A glutamate, negatively charged yet flanked by phenylalanine, leucine and valine, stands out on one helix of a YbaB/EbfC family DNA-binding protein from Nocardia. That protein, or possibly one domain of it, is our target, and the binder is a nanobody. All the complexes here are models, and every binding outcome is a prediction drawn from them, not a measurement.

Target sequence: MIESMDDLEGLVRRQLYRMQGFSEDVARVRAREVSEDGAIAVEVDGNGALRNLEFSGDISRMSPEEFERVLVDTANAAAQQAFARLSELITDFNGERSEQVGG

Starting nanobody: EVQLQESGGGLVQAGGSLRLSCAASGSIFNLNVMGWYRQAPGKQREVVAVIDINGDPAYVDSVKGRFTISRDNAKNTVYLQMNSLKPEDTAVYYCNVLNLNYGLDKEWGKGTLVTVSS

This is the structural model for those sequences.
Amino acid sequence: MIESMDDLEGLVRRQLYRMQGFSEDVARVRAREVSEDGAIAVEVDGNGALRNLEFSGDISRMSPEEFERVLVDTANAAAQQAFARLSELITDFNGERSEQVGG
Amino acid sequence: EVQLQESGGGLVQAGGSLRLSCAASGSIFNLNVMGWYRQAPGKQREVVAVIDINGDPAYVDSVKGRFTISRDNAKNTVYLQMNSLKPEDTAVYYCNVLNLNYGLDKEWGKGTLVTVSS
């Protein structure tokens, strides 16, 4: 007697779980880039905000201006990777929705 | 524009200690990285230590274990505690600040001279 209501609750619960999982995946987006010389590593979040910065011993050979350029370039590359990861999550989420509907 | 004022330099015997400080003022916007640089006579200015806005430091190998960088974000001030000083640490020490959108500040301060005698 309540079997169709249980079916509806199941559908809603599965969709809420999918949405929660997507939200958690988005919040976990991180991207890390290492400069070509290996001296600087940068990690950013899905907004491109700085989360971690690491230096190696090779940094002692950099002028201040070279340090600036490498740091900014590495941070920008990390941000681009974070945005690419976010785009993949969106594509995967939409693909799961299409499969569920089609099935 | 950012104004930078270094202080704390002086003459010290090898093995001694000094503490440098640097206050940043003016158009202080998103100082993502603060750092210390030095220029020895006849040499190019070089990075010594940096510290990000979260307080995570990084050091060049020649000063690791001897120097400690710290920052006070409320005062926009960066410090360099220099222990176990060596004659090769003799240099004019400068601070600078880095904003990831705008780069290093264009105007260096006057610096503070550190002289380490043997």

Numbering runs sequentially along each chain, without an antibody scheme, and mutations are always in the binder. The glutamate is the target's Glu68. At the start, the binder's framework rests on target Ile59, Pro64 and Phe67, its CDR2 loop on Phe55 and Phe67, and its CDR3 loop on Leu50, Pro64, Glu68 and Leu71. Each variant is built on the current lead, the best design so far, and compared with it.

We begin with Ile53 to Val in CDR2, plus Leu100 to Asn, Tyr102 to Phe and Leu104 to Arg in CDR3. Ile53 has no steady contact, Leu100 packs on target Leu50, and Tyr102 grazes Glu68. Leu104 lies against target Pro64 and Glu68, with a backbone hydrogen bond to the latter. Predicted affinity is lower, and the model cannot place the binder reliably. Making two packing leucines polar may be the cost, though the four mutations cannot be separated.

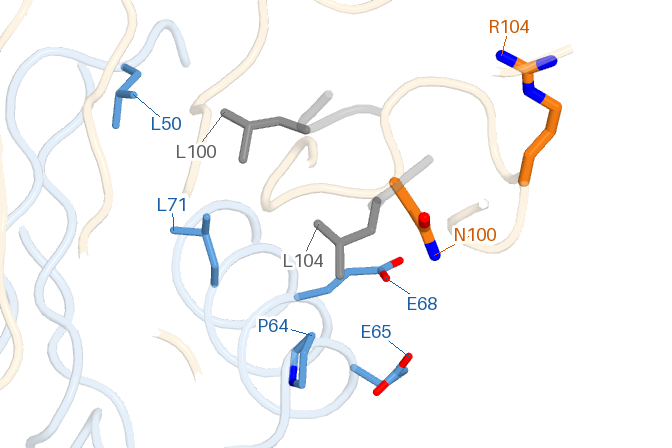
Leu100 to Asn and Leu104 to Arg, laid onto the earlier pose near target Leu50, Pro64 and Glu68, with old side chains gray, new ones orange and target residues blue. Each close-up shows one of several predicted models, with close polar atoms joined by dashes; the text goes by what most predictions agree on, which may be fewer bonds.

Tyr102 to Arg puts a positive charge where the ring only brushes target Glu68. The variant scores level with the current lead and is not kept. The arginine also just brushes Glu68, probably too peripheral to form a salt bridge.

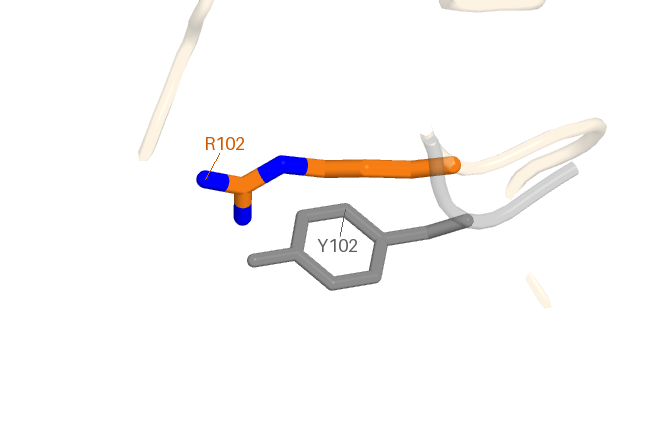
Tyr102 to Arg, with no target residue close enough to draw.

In CDR2, Val50 to Ile is paired with Asp52 to Phe. The valine packs on target Phe55 and Phe67, while the aspartate has no regular partner. The pair is expected to reduce affinity, and no dependable pose emerges. Isoleucine might crowd the two target rings, but either mutation could be responsible.

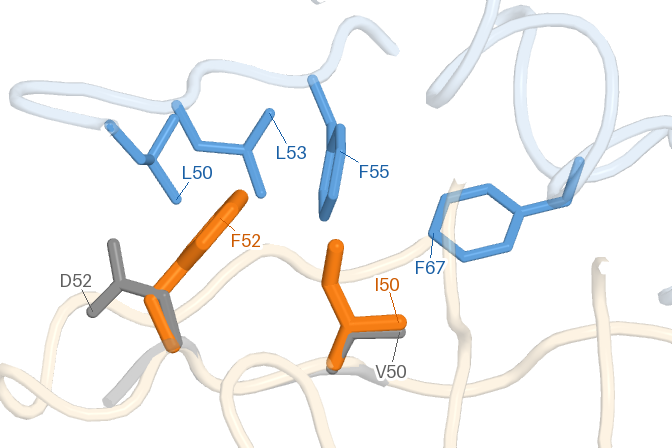
Val50 to Ile and Asp52 to Phe, laid onto the earlier pose near target Leu50, Leu53, Phe55 and Phe67.

Tyr102 to Trp enlarges the ring that skims target Glu68. Predicted affinity is essentially unchanged, although the pose is uncertain, and the starting design stays. With arginine and tryptophan both neutral, this position seems to contribute little.

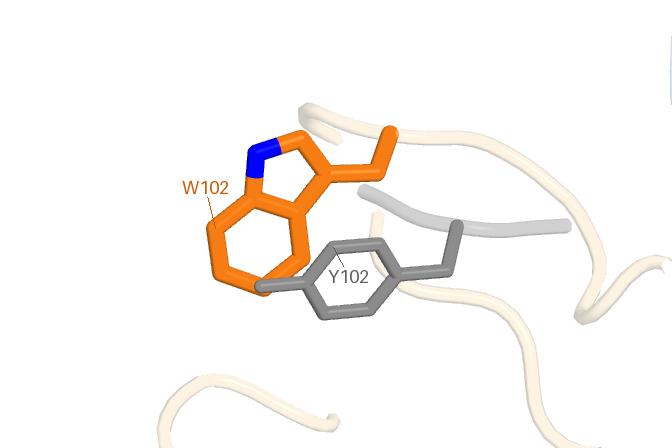
Tyr102 to Trp, with no target residue near enough to show.

Gly103 to Ala adds a methyl group to a CDR3 residue in marginal contact with target Glu68. This variant scores above the starting design and becomes the current lead. The alanine has no steady contact itself, but binder Leu98 and Leu100 now reach target Val72, and binder Lys106 forms a salt bridge with Glu68. Binder Leu104 gives up its packing on Pro64 and Glu68. Alanine allows fewer backbone conformations than glycine, so it plausibly settles the loop into a better arrangement.

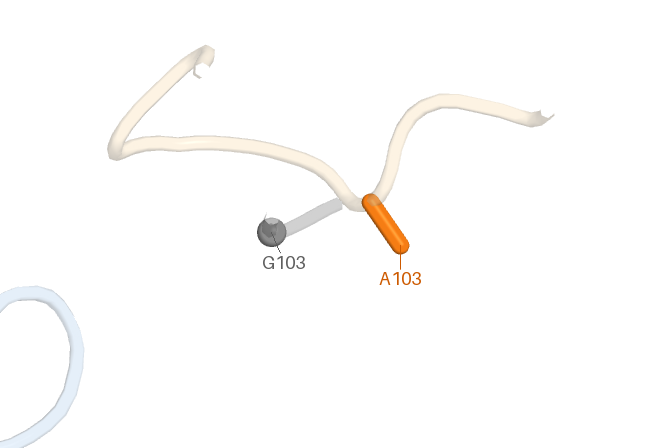
Gly103 to Ala, with the old binder laid onto the new pose and no target residue in drawing range.

Leu100 to Pro alters a side chain that now sits among target Leu50, Leu71, Val72 and Ala75. Predicted affinity is far lower, with no trustworthy pose. Proline is shorter, lacks a backbone NH and restricts the chain, so it likely both vacates this hydrophobic patch and distorts CDR3.

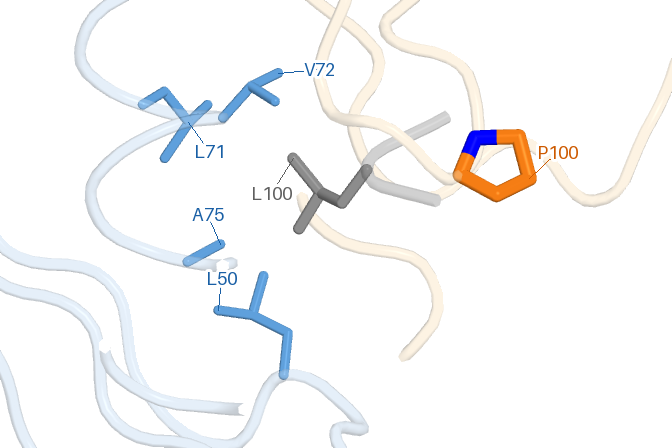
Leu100 to Pro, laid onto the earlier pose beside target Leu50, Leu71, Val72 and Ala75.

The next variant combines Val33 to Ile in CDR1 with Asn96 to Gln, Leu98 to Gly and Leu100 to Ala. Val33 lightly touches target Leu50 and Leu71, and Asn96 grazes Glu68. Leu98 covers target Glu68, Leu71 and Val72, next to the patch held by Leu100. The variant scores far below the current lead and cannot be placed with confidence. Cutting back both leucines removes much nonpolar surface, the likeliest explanation, though neither cut is isolated.

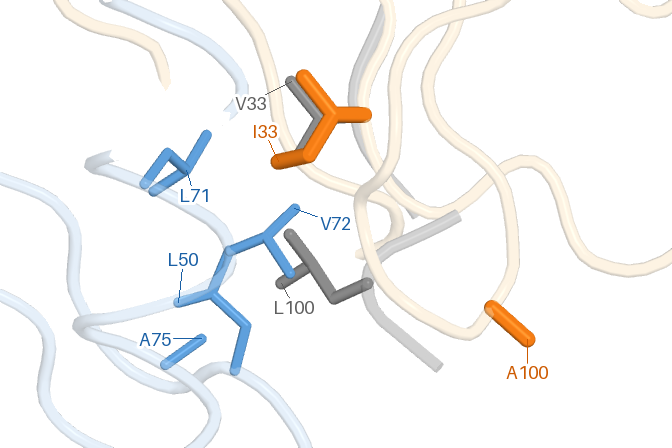
Leu100 to Ala and Val33 to Ile, laid onto the earlier pose by target Leu50, Leu71, Val72 and Ala75.

Asp56 to Asn in CDR2 comes with Leu98 to Phe. The aspartate is at the fringe of target Arg51, and the leucine rests on Glu68, Leu71 and Val72. Together they are expected to enhance affinity, and both are carried forward. Asn56 remains marginal, while Phe98 keeps the leucine's partners and adds target Phe67. Binder Gln44 gains a hydrogen bond to the backbone of target Arg61, and binder Asn54 loses one to that of Leu50. The broader ring may cover the helix more fully, but the gain belongs to the pair.

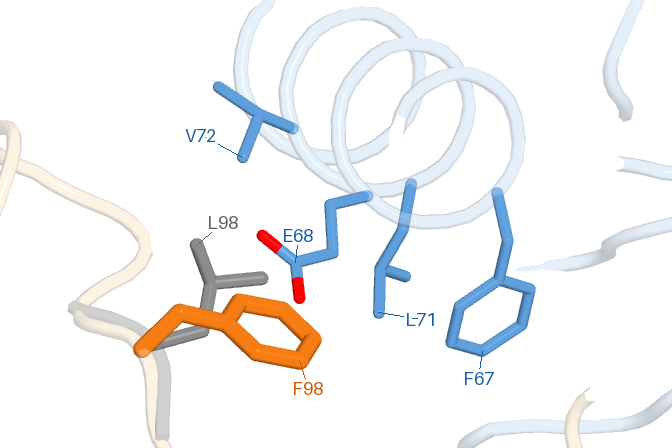
Leu98 to Phe among target Phe67, Glu68, Leu71 and Val72.

Now consider Asn56 to Ala, Tyr59 to Arg, Phe98 to Asp and Lys106 to His. The first two, in CDR2, only skim target Arg51 and Phe55, respectively. Phe98 has the helix contacts just described, and Lys106 pairs with target Glu68. Predicted affinity drops steeply, and the pose is unresolved. Aspartate would bring negative charge onto a nonpolar surface beside Glu68, while mostly neutral histidine is a poor substitute in a salt bridge. Both may contribute.

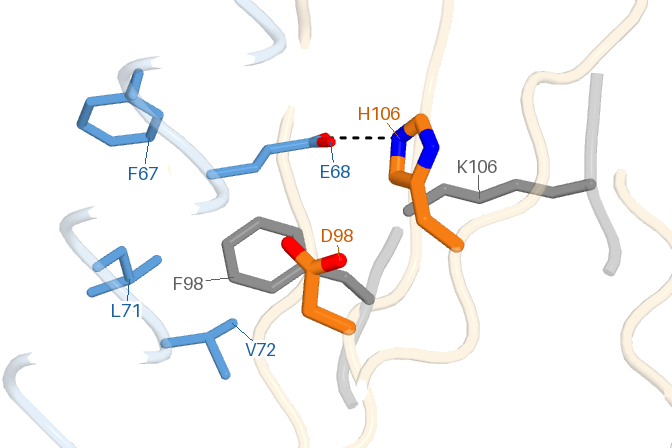
Phe98 to Asp and Lys106 to His, with target Phe67, Glu68, Leu71 and Val72.

Ala58 to Glu in CDR2 accompanies Leu100 to Trp. The alanine fits against target strand residues Leu53 and Phe55, and the leucine currently touches Leu50 and Val72. This pair is expected to reduce affinity sharply, and it yields no reliable pose. Glutamate may bury a charge against the strand, or tryptophan may be too bulky for the leucine's place.

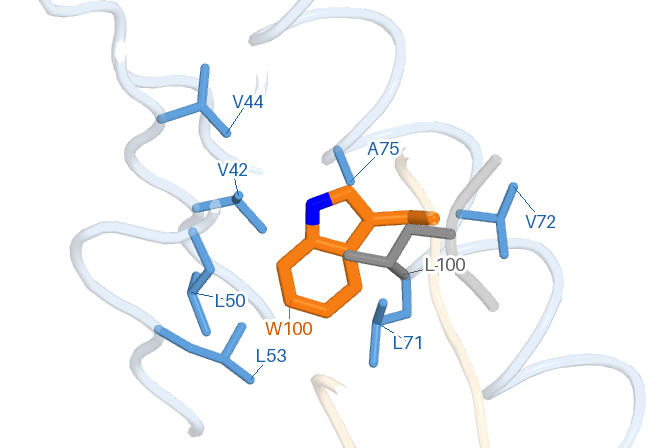
Leu100 to Trp, with target residues including Leu50, Leu53, Leu71, Val72 and Ala75.

Asp52 to Lys reverses the charge of a residue now packed on target Leu50, and Asn99 to Gln lengthens a CDR3 residue at the edge of Val72. The variant scores well below the current lead, with its placement in doubt. A leucine offers lysine's charge no partner, but the same holds for aspartate, so the contacts do not explain the loss.

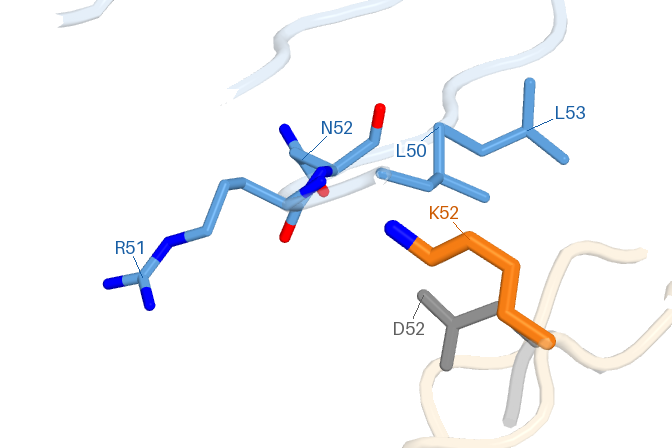
Asp52 to Lys, laid onto the earlier pose near target Leu50, Arg51, Asn52 and Leu53.

Asn56 to Ser shortens a residue that hardly meets target Arg51, and Phe98 to Tyr adds a hydroxyl to the ring on Phe67, Glu68, Leu71 and Val72. Predicted affinity is much lower, and the model settles on no clear pose. A buried hydroxyl needs room and a hydrogen-bond partner, and may find neither here, although the serine cannot be ruled out.

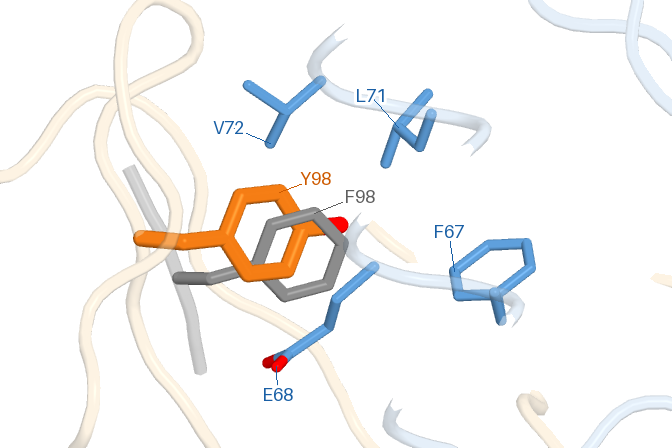
Phe98 to Tyr beside target Phe67, Glu68, Leu71 and Val72.

Asn96 to Asp changes a CDR3 amide that by now hydrogen-bonds to target Glu68. The variant scores about the same, so asparagine stays. Two negative charges now sit close together, which would normally be unfavorable, and the contacts do not show why this is tolerated.

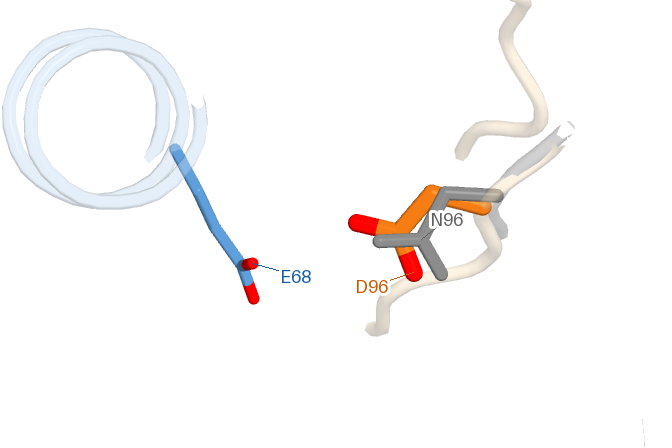
Asn96 to Asp next to target Glu68.

Another variant joins Asp52 to Tyr and Pro57 to Ala in CDR2 with Leu100 to Ile and Ala103 to Gln in CDR3. Asp52 packs on target Leu50, Pro57 grazes Leu53, Leu100 touches Leu50 and Val72, and Ala103 has no lasting contact. Predicted affinity is far higher, and this becomes the current lead.

Tyr52 keeps the contact with target Leu50, Ala57 stays peripheral, and Ile100 shifts onto Leu71 and Ala75. Gln103 packs along target Glu68 and Arg69 and hydrogen-bonds to the backbone of Glu65. Binder Asn54 regains its bond to the Leu50 backbone, and binder Asn101 makes hydrogen bonds to target Asn76, one through its own backbone. A ring beside Leu50 and more polar anchoring along the helix could both help, but no mutation can be credited alone.

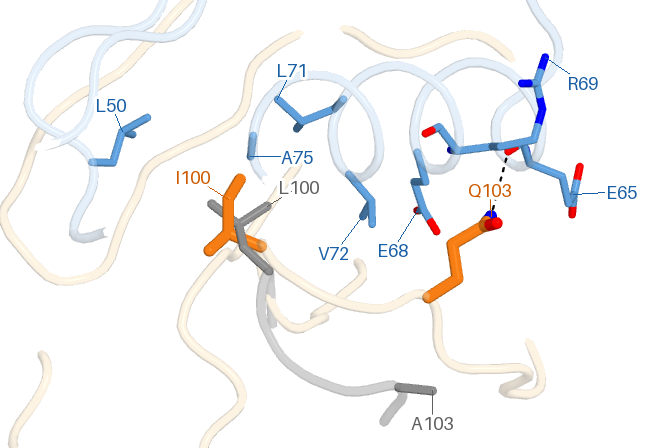
Leu100 to Ile and Ala103 to Gln, with target residues including Glu65, Glu68, Arg69, Leu71 and Ala75.

Next come Tyr52 to Glu, Asn56 to Ser, Phe98 to Pro and Ile100 to Val. Tyr52 rests on target Leu50, and Asn56 skims Leu50, Arg51 and Asn52. Phe98 covers target Glu68, Leu71 and Val72, and Ile100 covers Leu71 and Ala75. The set is expected to reduce affinity greatly, and no convincing pose is found. Three packing side chains become smaller or charged at once, probably stripping hydrophobic contact from both loops.

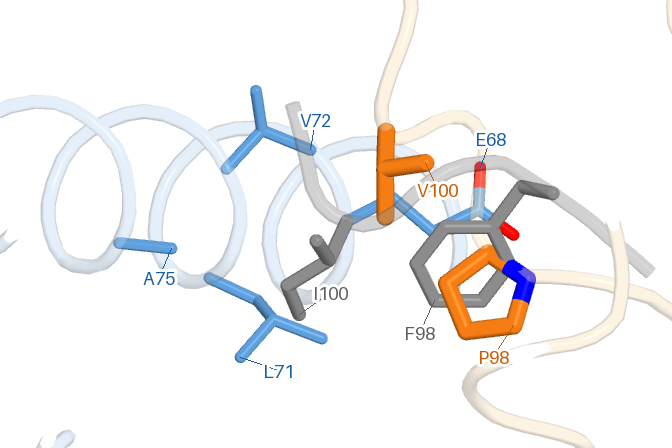
Phe98 to Pro and Ile100 to Val against target Glu68, Leu71, Val72 and Ala75.

Ile100 to Leu restores the original residue at the position facing target Leu71 and Ala75. Predicted affinity barely moves, and isoleucine is retained. Leucine touches the same two residues. Binder Tyr52 picks up target Ala49 and binder Asn56 picks up Leu50, while binder Val50 loses Phe55. Either isomer seems to fill the spot, suggesting that the earlier large gain does not depend on isoleucine.

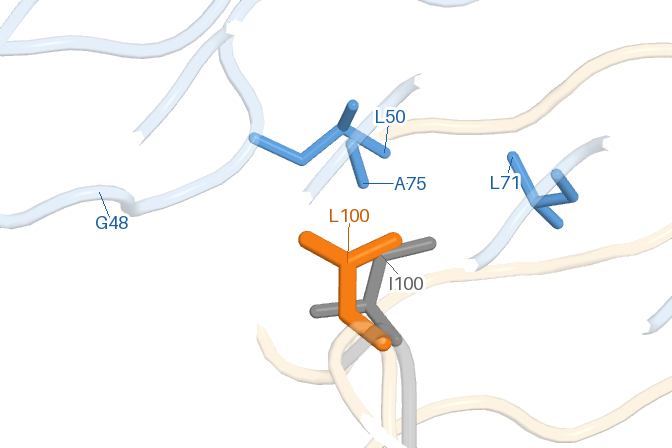
Ile100 to Leu near target Gly48, Leu50, Leu71 and Ala75.

Tyr52 to Lys is combined with Gln103 to Leu. The tyrosine lies on target Leu50, and the glutamine runs along Glu68 and Arg69 to bond with the Glu65 backbone. This variant scores far below the current lead. Lys52 packs on target Leu50 and Arg51 and hydrogen-bonds to the Leu50 backbone, while binder Asn54 loses its bond there. Leu103 touches target Glu68, Arg69 and Val72 but cannot replace the amide's hydrogen bond, and Ile100 gains Leu50. The extra packing apparently fails to offset the lost ring and rearranged hydrogen bonds, though either mutation may dominate.

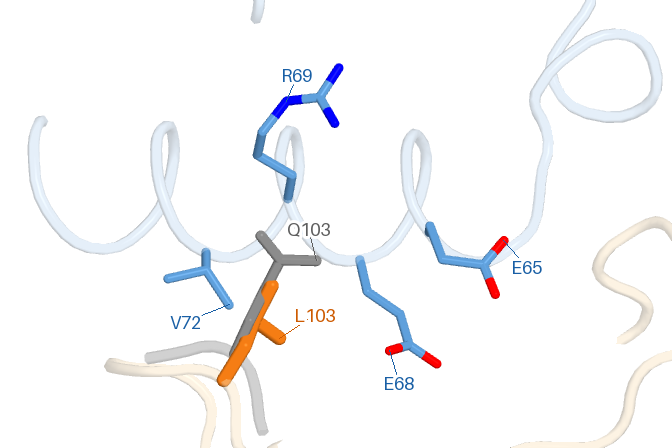
Gln103 to Leu beside target Glu65, Glu68, Arg69 and Val72.

The best design overall carries Tyr52, Asn56, Ala57, Phe98, Ile100 and Gln103. Its predicted affinity is far higher than that of the starting nanobody, and its interface is modelled with confidence.

Final nanobody: EVQLQESGGGLVQAGGSLRLSCAASGSIFNLNVMGWYRQAPGKQREVVAVIYINGNAAYVDSVKGRFTISRDNAKNTVYLQMNSLKPEDTAVYYCNVFNINYQLDKEWGKGTLVTVSS

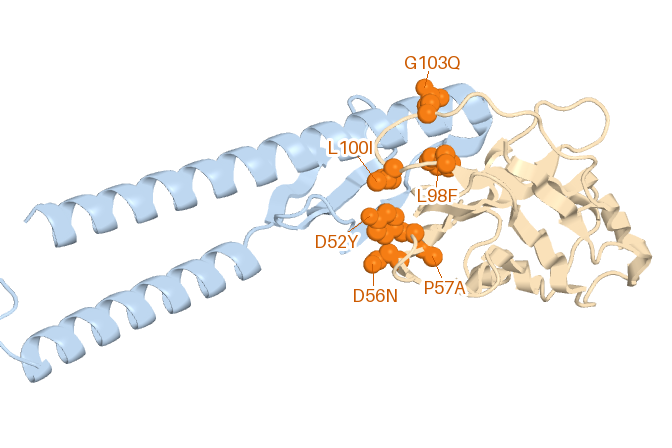
The whole final complex, with the target pale blue, the binder pale orange and side chains that differ from the start as orange spheres.

For this target, the predictions favor hydrophobic coverage of Leu71, Val72 and Ala75, supplied by phenylalanine at binder position 98 and isoleucine or leucine at 100. They also favor a design with tyrosine at 52 against target Leu50 and glutamine at 103 reaching the Glu65 backbone, though neither is tested alone. The small binder residues Val50 and Ala58 meet target Phe55 and its neighbors, and the unchanged framework covers Ile59, Pro64 and Phe67. Polar groups complete the interface, with binder Tyr37 and Asn96 bonding to target Glu68, Asn101 to Asn76, and Asn54 to the Leu50 backbone.

Binder position 102 appears tolerant, and 96 accepts aspartate. The clearest thing to avoid is proline at 100. On the weaker evidence of combined mutations, the predictions also disfavor shrinking 98 or 100, making either polar, placing tryptophan at 100 or leucine at 103, enlarging 50 or 58, and putting lysine or glutamate at 52.